# Designing a minibinder against a Bradymonadales JAB domain protein

The target is a JAB domain-containing protein from Bradymonadales.

Target sequence: MSASSKTIDARWTPALLNELTRWVSRAYPEEGCGLILQGEGDAWRFHGCENVADKYHRLDPEQYPRTARDFYMIDPMEFVRADERGEALAVIVHSHPDVGDYFSAEDIAAATFPRDSDDEPLEPIYPDTDYLVVSVRKGKADGATLFRFDEERGEFASVKRFTEQELTGSAAPVA

Starting minibinder: RERLDEQLEELAEILKENQVEDADELVEVLRDAIEDGNDSLVRGLLGSLMQYYPDEIYDFFVRIIRQ

In silico complex, binder last:
Amino acid sequence: MSASSKTIDARWTPALLNELTRWVSRAYPEEGCGLILQGEGDAWRFHGCENVADKYHRLDPEQYPRTARDFYMIDPMEFVRADERGEALAVIVHSHPDVGDYFSAEDIAAATFPRDSDDEPLEPIYPDTDYLVVSVRKGKADGATLFRFDEERGEFASVKRFTEQELTGSAAPVA
Amino acid sequence: RERLDEQLEELAEILKENQVEDADELVEVLRDAIEDGNDSLVRGLLGSLMQYYPDEIYDFFVRIIRQ
């Protein structure tokens, strides 16, 4: 385990967490999504993205059978525009309505290049990018887990879980 | 290169056939990224597109990225 896996980046500020949480919670009961982008001075900002799954599902439901209720699609132009602004992709954010903040087989498949078989090593599409999955239940975020590709193990691993209090800035009952 | 141009035209046709918005612009940006050695953007665009068309984009990825 590297020292970085035990130390959370200071750029995970309460303001950033509140902003991303509000964005993805608003999408409930659909999956919300967005990007944390690193710009000048290594500053992070959250950019909320439209989940375009329903748009493509309406255009051709045979080609695009999934909807925004259980799938998210980010317009590839979002990545182009970030690059044009000189911003690097730090984190991809999405939410799971009513199923928890785990990193599913489908999430892993979306984060990696296709393989000829399940026996081949996983190759992350974005080797320096983490994934934040936010659990939204009944329209309220109740936790989020940050996943990072562990090159030594060849798999994504949980490196931090944010509590509801950390996501919303609400004080947890101390009593 | 002429080979790269042919492969990118094929990709553009795949994206248009599947009604991907901004297909010509995405392909042009991909061309520029490849020529500039912007590997992060190349991987990002191809990876994003593979969520939509894994078989077709994977064949392109192998020919261009894994060569």

All structures and binding effects described here are model predictions, and experiments might show something different.

## 1. L45F/Y52N

Making the replacements L45F/Y52N in the starting binder is predicted to weaken binding greatly. Both lie in the binder's third helix, where F45 keeps the leucine's contact with target V80 and also reaches P76. Binder Y52 packs against target M73 and P76 and hydrogen-bonds to the I74 backbone, whereas the short asparagine retains only M73. Losing the ring is a plausible cause, although the bulkier F45 may contribute.

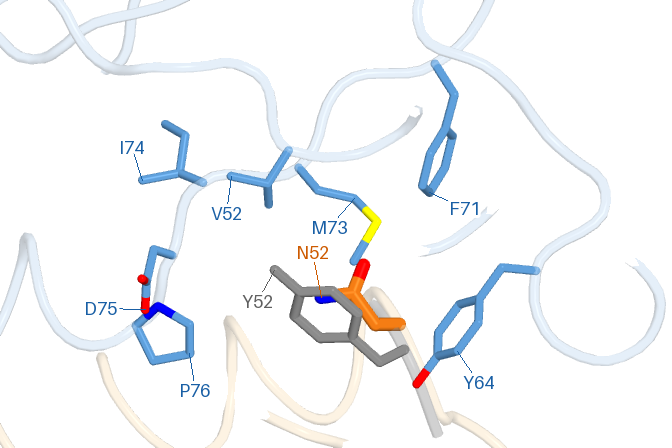
Y52N near target M73, I74 and P76, with the old side chain in gray, the new one in orange and target residues in blue. These views use one predicted model apiece and draw its polar contacts as dashes; the text counts only contacts that most of the models share.

## 2. L41M/L49E

The L41M/L49E mutant is expected to be a weaker binder than the starting sequence, which remains the working design. M41 rests against target D83, as the leucine does. E49, however, gives up the packing on target P76, and neighbouring binder L45 loses target V80. A carboxylate probably suits this nonpolar patch poorly.

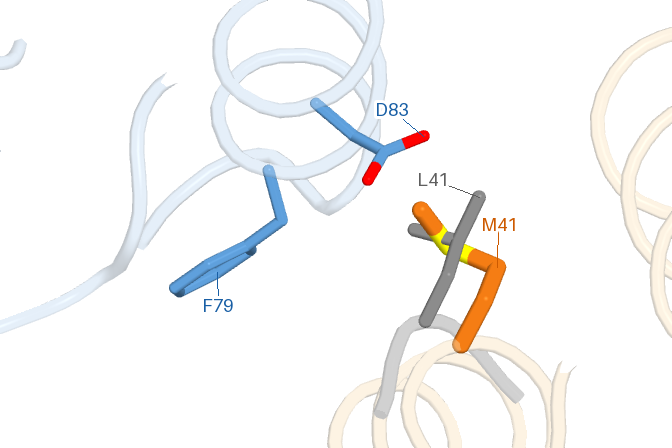
L41M beside target F79 and D83.

## 3. L26F/R66Y

L26F/R66Y is predicted to be harmful. In the second helix, F26 adds target V80 to the leucine's contacts with P76 and M77. Near the C-terminus, Y66 hydrogen-bonds to target E123, which the arginine only grazes. Binder Y53 loses its hydrogen bond to target Y64, but the contacts otherwise offer little explanation for the decline.

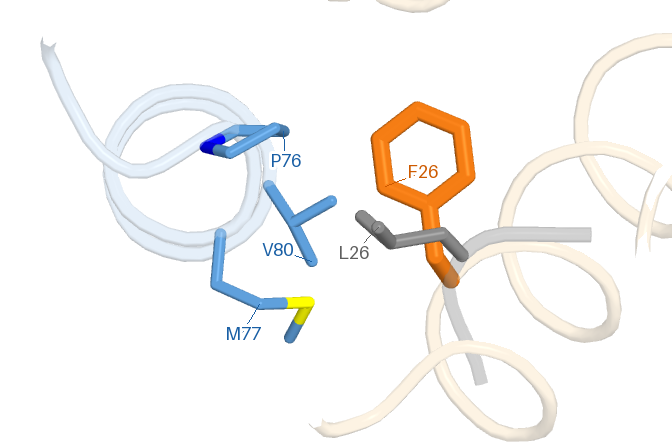
L26F with target P76, M77 and V80.

## 4. S48K/Y52L

Combining S48K with Y52L is predicted to weaken binding. K48 packs on target F79, like the serine. L52 preserves the packing on target M73 and P76 and makes a backbone hydrogen bond to Y64, but the bond to the I74 backbone disappears. Hydrophobic contact alone may be insufficient at position 52, though the lysine could share the blame.

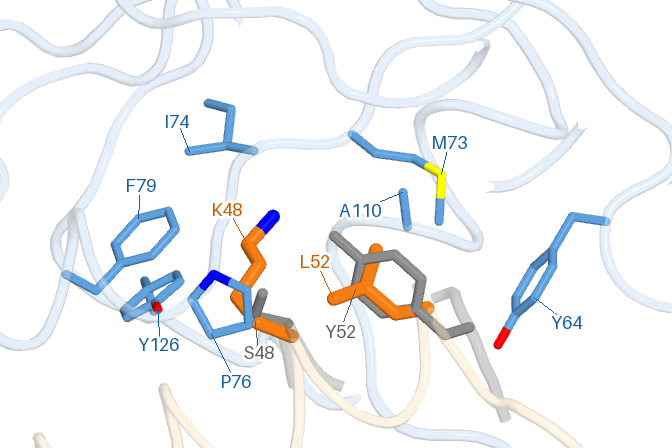
S48K/Y52L among target Y64, M73, I74, P76 and F79.

## 5. R43N/L49K

The pair R43N/L49K is predicted to be deleterious. Binder R43, in the third helix, packs on target F113, forms a salt bridge with E123 and hydrogen-bonds to the backbone of P124 and I125. Asparagine engages only I125. K49, like E49 earlier, loses target P76, so either replacement could be responsible.

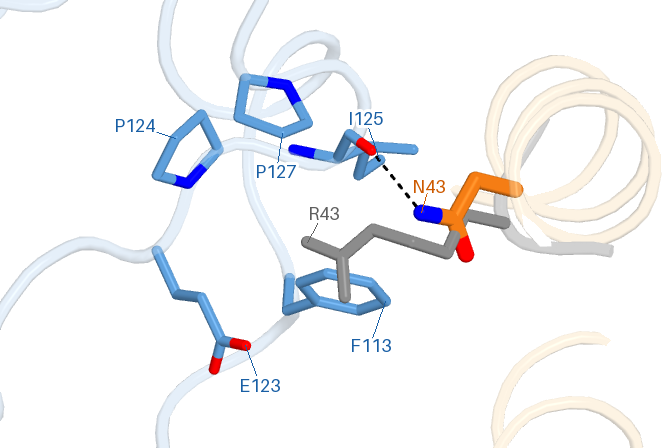
R43N near target F113, E123, P124 and I125.

## 6. R43N/S48M

R43N/S48M is predicted to be neutral, and the working design is unchanged. N43 gives up the arginine's contacts and merely brushes target I125. M48 exchanges target F79 for P76 and makes a backbone hydrogen bond to Y126. Unless the methionine compensates for it, losing the arginine costs little, which points toward L49K as the problem in the previous mutant.

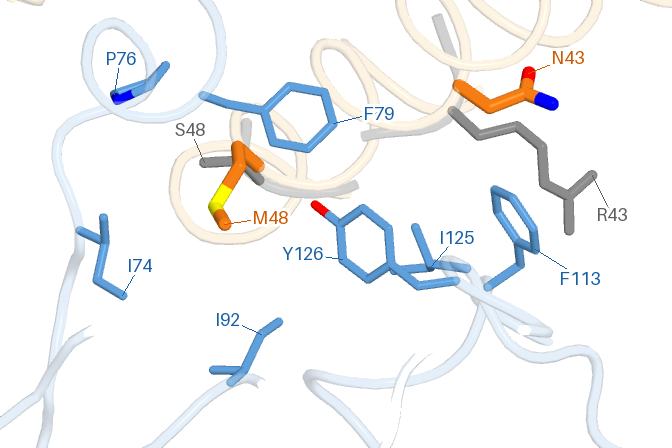
R43N/S48M with target P76, F79, F113, I125 and Y126.

## 7. L26Y/Y58D

With L26Y/Y58D, the design is expected to be a much weaker binder. Y26 keeps target P76 and M77 and adds a hydrogen bond to D75. In the fourth helix, D58 still touches target P114 but loses the tyrosine's hydrogen bond to D116. An aspartate near this acidic loop may be unfavorable, and the other mutant with a ring at position 26 also fares poorly.

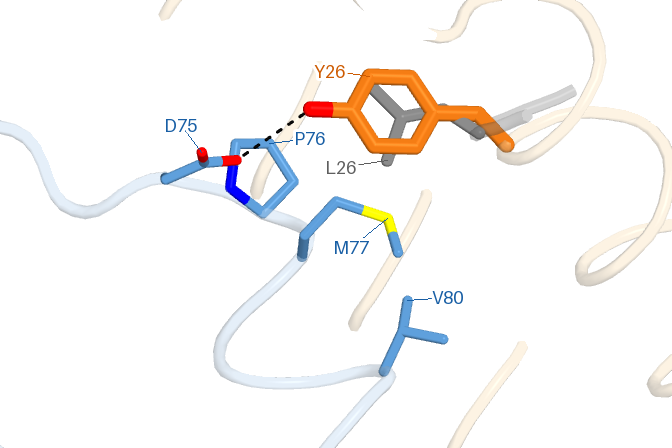
L26Y beside target D75, P76, M77 and V80.

## 8. Y52V

On its own, Y52V is predicted to weaken binding. The valine touches target Y64 but abandons M73, P76 and the I74 backbone, while binder Y53 loses its hydrogen bond to target Y64. This single replacement isolates the value of the tyrosine, which probably lies in combining a broad packing surface with hydrogen bonding.

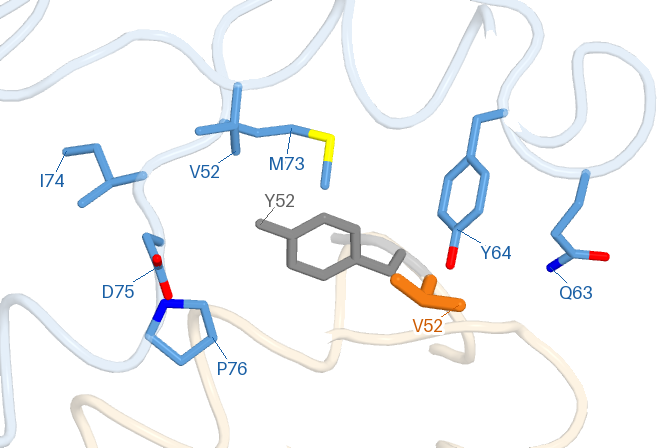
Y52V near target Y64, M73, I74 and P76.

## 9. N18D/F61R

N18D/F61R is predicted to be very harmful. In the first helix, N18 makes a backbone hydrogen bond to target Y64; D18 loses it and brings a negative charge close to target D60. In the fourth helix, R61 keeps the phenylalanine's contact with target F113 and gains a salt bridge to E123. Repulsion at position 18, loss of the ring at 61, or both may outweigh that gain.

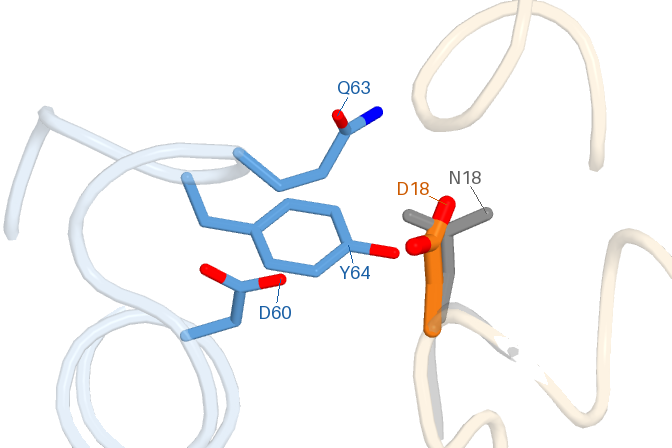
N18D with target D60, Q63 and Y64.

## 10. G44S

The single replacement G44S is predicted to strengthen binding. Serine keeps the glycine's backbone hydrogen bond to target Y126 and adds packing against F79, although some contacts elsewhere shift or disappear. It probably fills a little empty space, and it may also steady the third helix, since glycine is a poor helix former. This mutant becomes the working design.

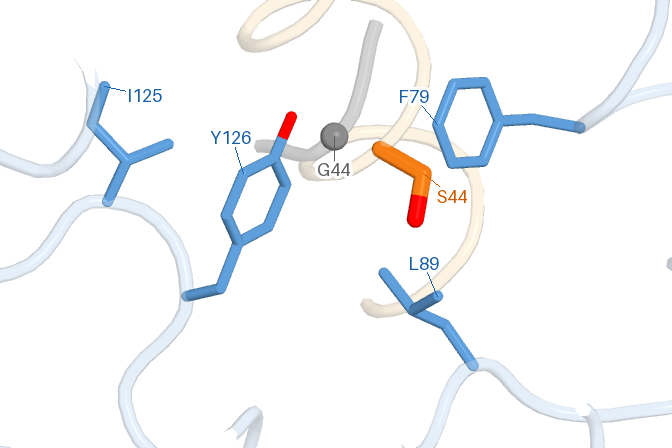
G44S beside target F79, L89, I125 and Y126.

## 11. Q19M/L49E

Added to the new working design, Q19M/L49E is predicted to be deleterious. M19, in the loop after the first helix, packs on target L59 and D60, which the glutamine only skims. This time E49 stays against target P76, so lost packing cannot explain the result. The cost may instead come from holding a charge against a nonpolar ring.

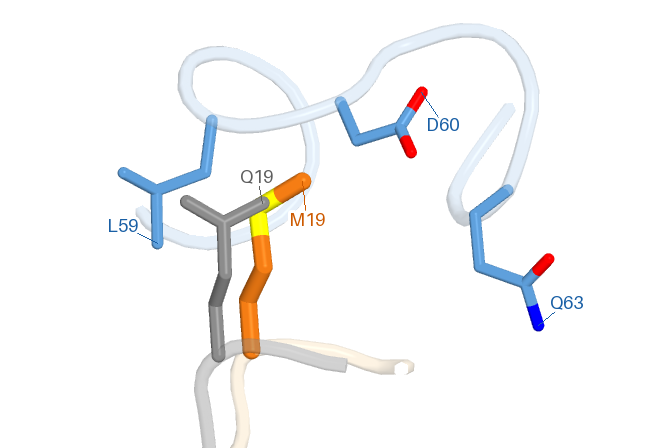
Q19M near target L59, D60 and Q63.

## 12. S40N/S48N

S40N/S48N is predicted to strengthen binding greatly, and both replacements are carried forward. S40 has no lasting target contact, and N40 only grazes target A88. N48 does what S48 does in the G44S design: it hydrogen-bonds to the target I74 backbone, packs on P76 and F79, and makes a backbone hydrogen bond to Y126. Elsewhere, binder Q19 gains a hydrogen bond to target D60, while binder M50 and Q51 recover target P114 and A110, respectively.

Asparagine may fill the site at position 48 more snugly while remaining polar. However, the contacts do not fully explain so large a gain, and neither replacement is tested alone.

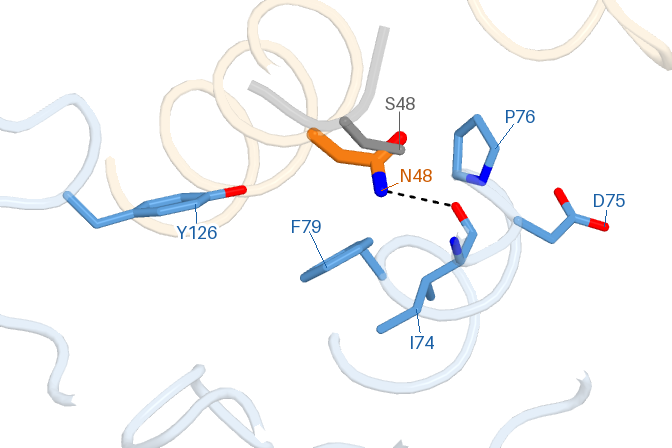
S48N among target I74, P76, F79 and Y126.

## 13. S44Y

S44Y is predicted to be harmless but no improvement, so the serine stays. Y44 keeps the serine's contacts, adds packing on target A88, L89 and Y126, and hydrogen-bonds to the L89 backbone. Binder L49, however, loses target P76. The site evidently has room for a ring, but its gains may be offset farther along the helix.

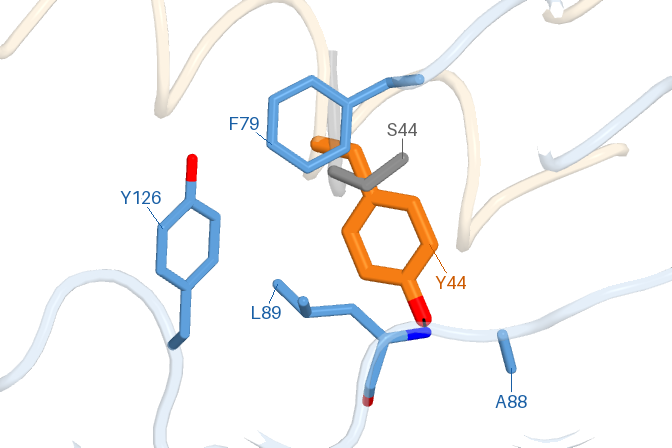
S44Y with target F79, A88, L89 and Y126.

## 14. D39K/N48G

The D39K/N48G mutant is expected to be a weaker binder. Neither aspartate nor lysine at position 39 makes a lasting target contact. G48 keeps the backbone hydrogen bond to target Y126 but loses I74, P76 and F79. The missing side chain is the likelier cause, perhaps compounded by a more flexible helix.

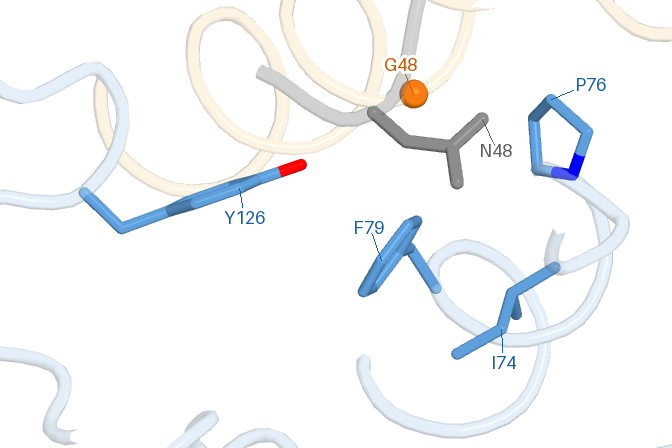
N48G near target I74, P76, F79 and Y126.

## 15. N18S/L49N

A large weakening of binding is predicted for N18S/L49N. S18 preserves the hydrogen bonds to target Q63 and Y64 but no longer packs on Q63. N49 loses target P76, and the disturbance spreads: binder L45 leaves target V80, and binder N48 leaves target I74 and P76. Every mutant with a polar or charged residue at position 49 fares worse, suggesting that leucine helps seat this helix, although each also carries another replacement.

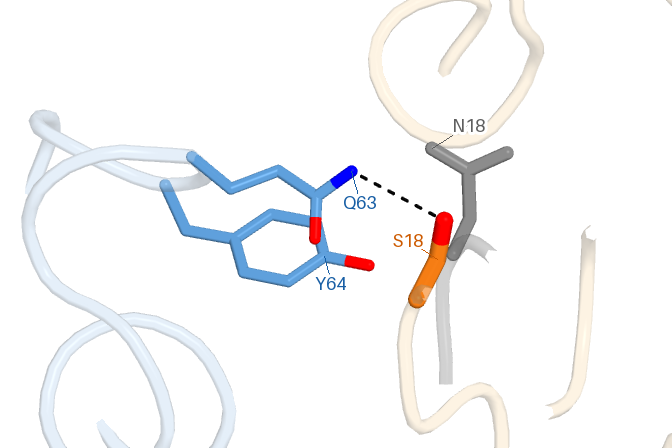
N18S beside target Q63 and Y64.

## 16. D55L

D55L is predicted to be neutral and is not retained. In the fourth helix, the leucine packs on target P114, which the aspartate hardly reaches. Added hydrophobic contact at this apparently peripheral position seems to be worth little.

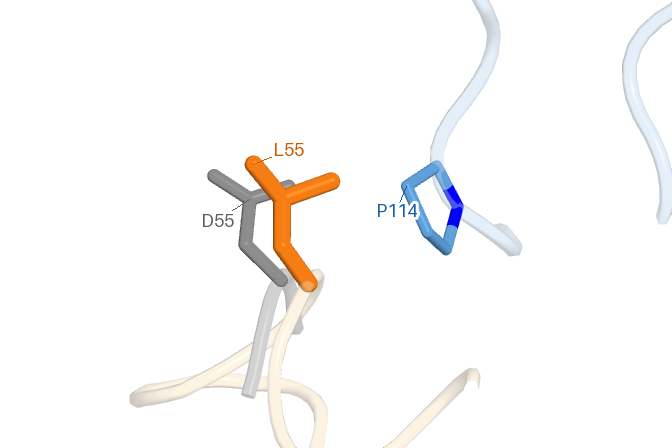
D55L next to target P114.

## 17. Q19V/R43Q

Q19V/R43Q is predicted to weaken binding. In the working design, Q19 packs on target L59 and hydrogen-bonds to D60, whereas the shorter, nonpolar valine only brushes them. Q43 preserves the arginine's hydrogen bond to the target I125 backbone, making position 19 the more likely source of the loss.

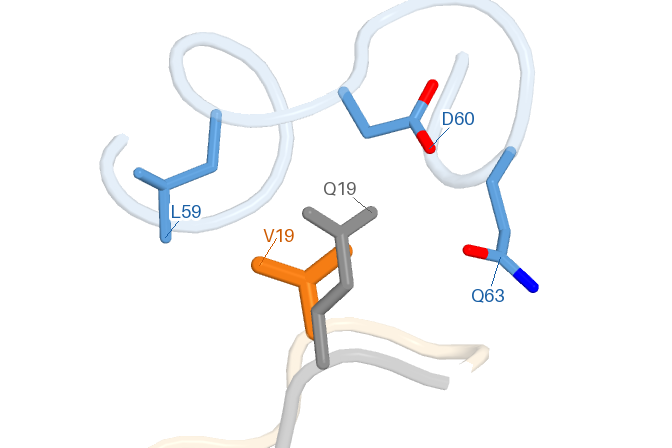
Q19V with target L59, D60 and Q63.

## The final design

The best design carries S40N/G44S/S48N. It is expected to be a much stronger binder than the starting sequence, and its interface is predicted with confidence.

Final sequence: RERLDEQLEELAEILKENQVEDADELVEVLRDAIEDGNDNLVRSLLGNLMQYYPDEIYDFFVRIIRQ

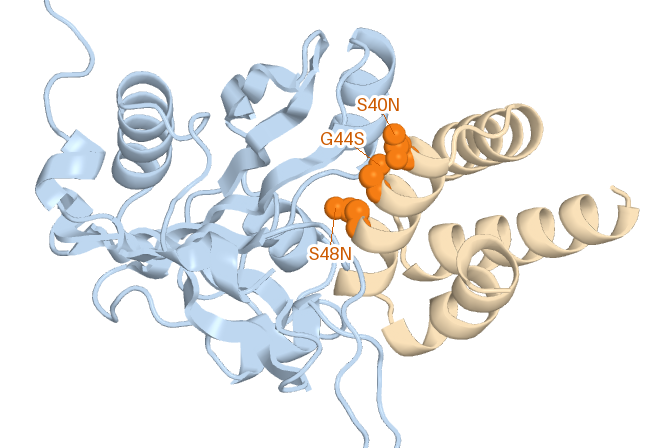
The final complex, with the target in pale blue, the binder in pale orange and the side chains that differ from the start as orange spheres.

## What the predictions favor

The core of the interface is the binder's third helix, lying against the target segment from M73 to V80. Here the predictions favor tyrosine at position 52, which packs on target M73 and hydrogen-bonds to the I74 backbone, and leucines at 26, 45 and 49 to cover the patch formed by target P76, M77 and V80. Near target F79, serine is preferred to glycine at position 44, and tyrosine adds nothing further. Asparagine at 48, which can both pack and hydrogen-bond, is favored together with asparagine at 40.

On one flank, uncharged amides at binder positions 18 and 19 suit target D60, Q63 and Y64. On the other, binder M50, Y58 and F61 supply nonpolar surface for target F113 and P114.

The clearest thing to avoid is a smaller side chain at position 52. Paired replacements also argue against polar or charged residues at 49, glycine at 48, rings at 26, and aspartate at 18 or 58, near the target's own acidic residues. Extra contacts alone, as with Y44 and L55, bring no predicted gain in binding.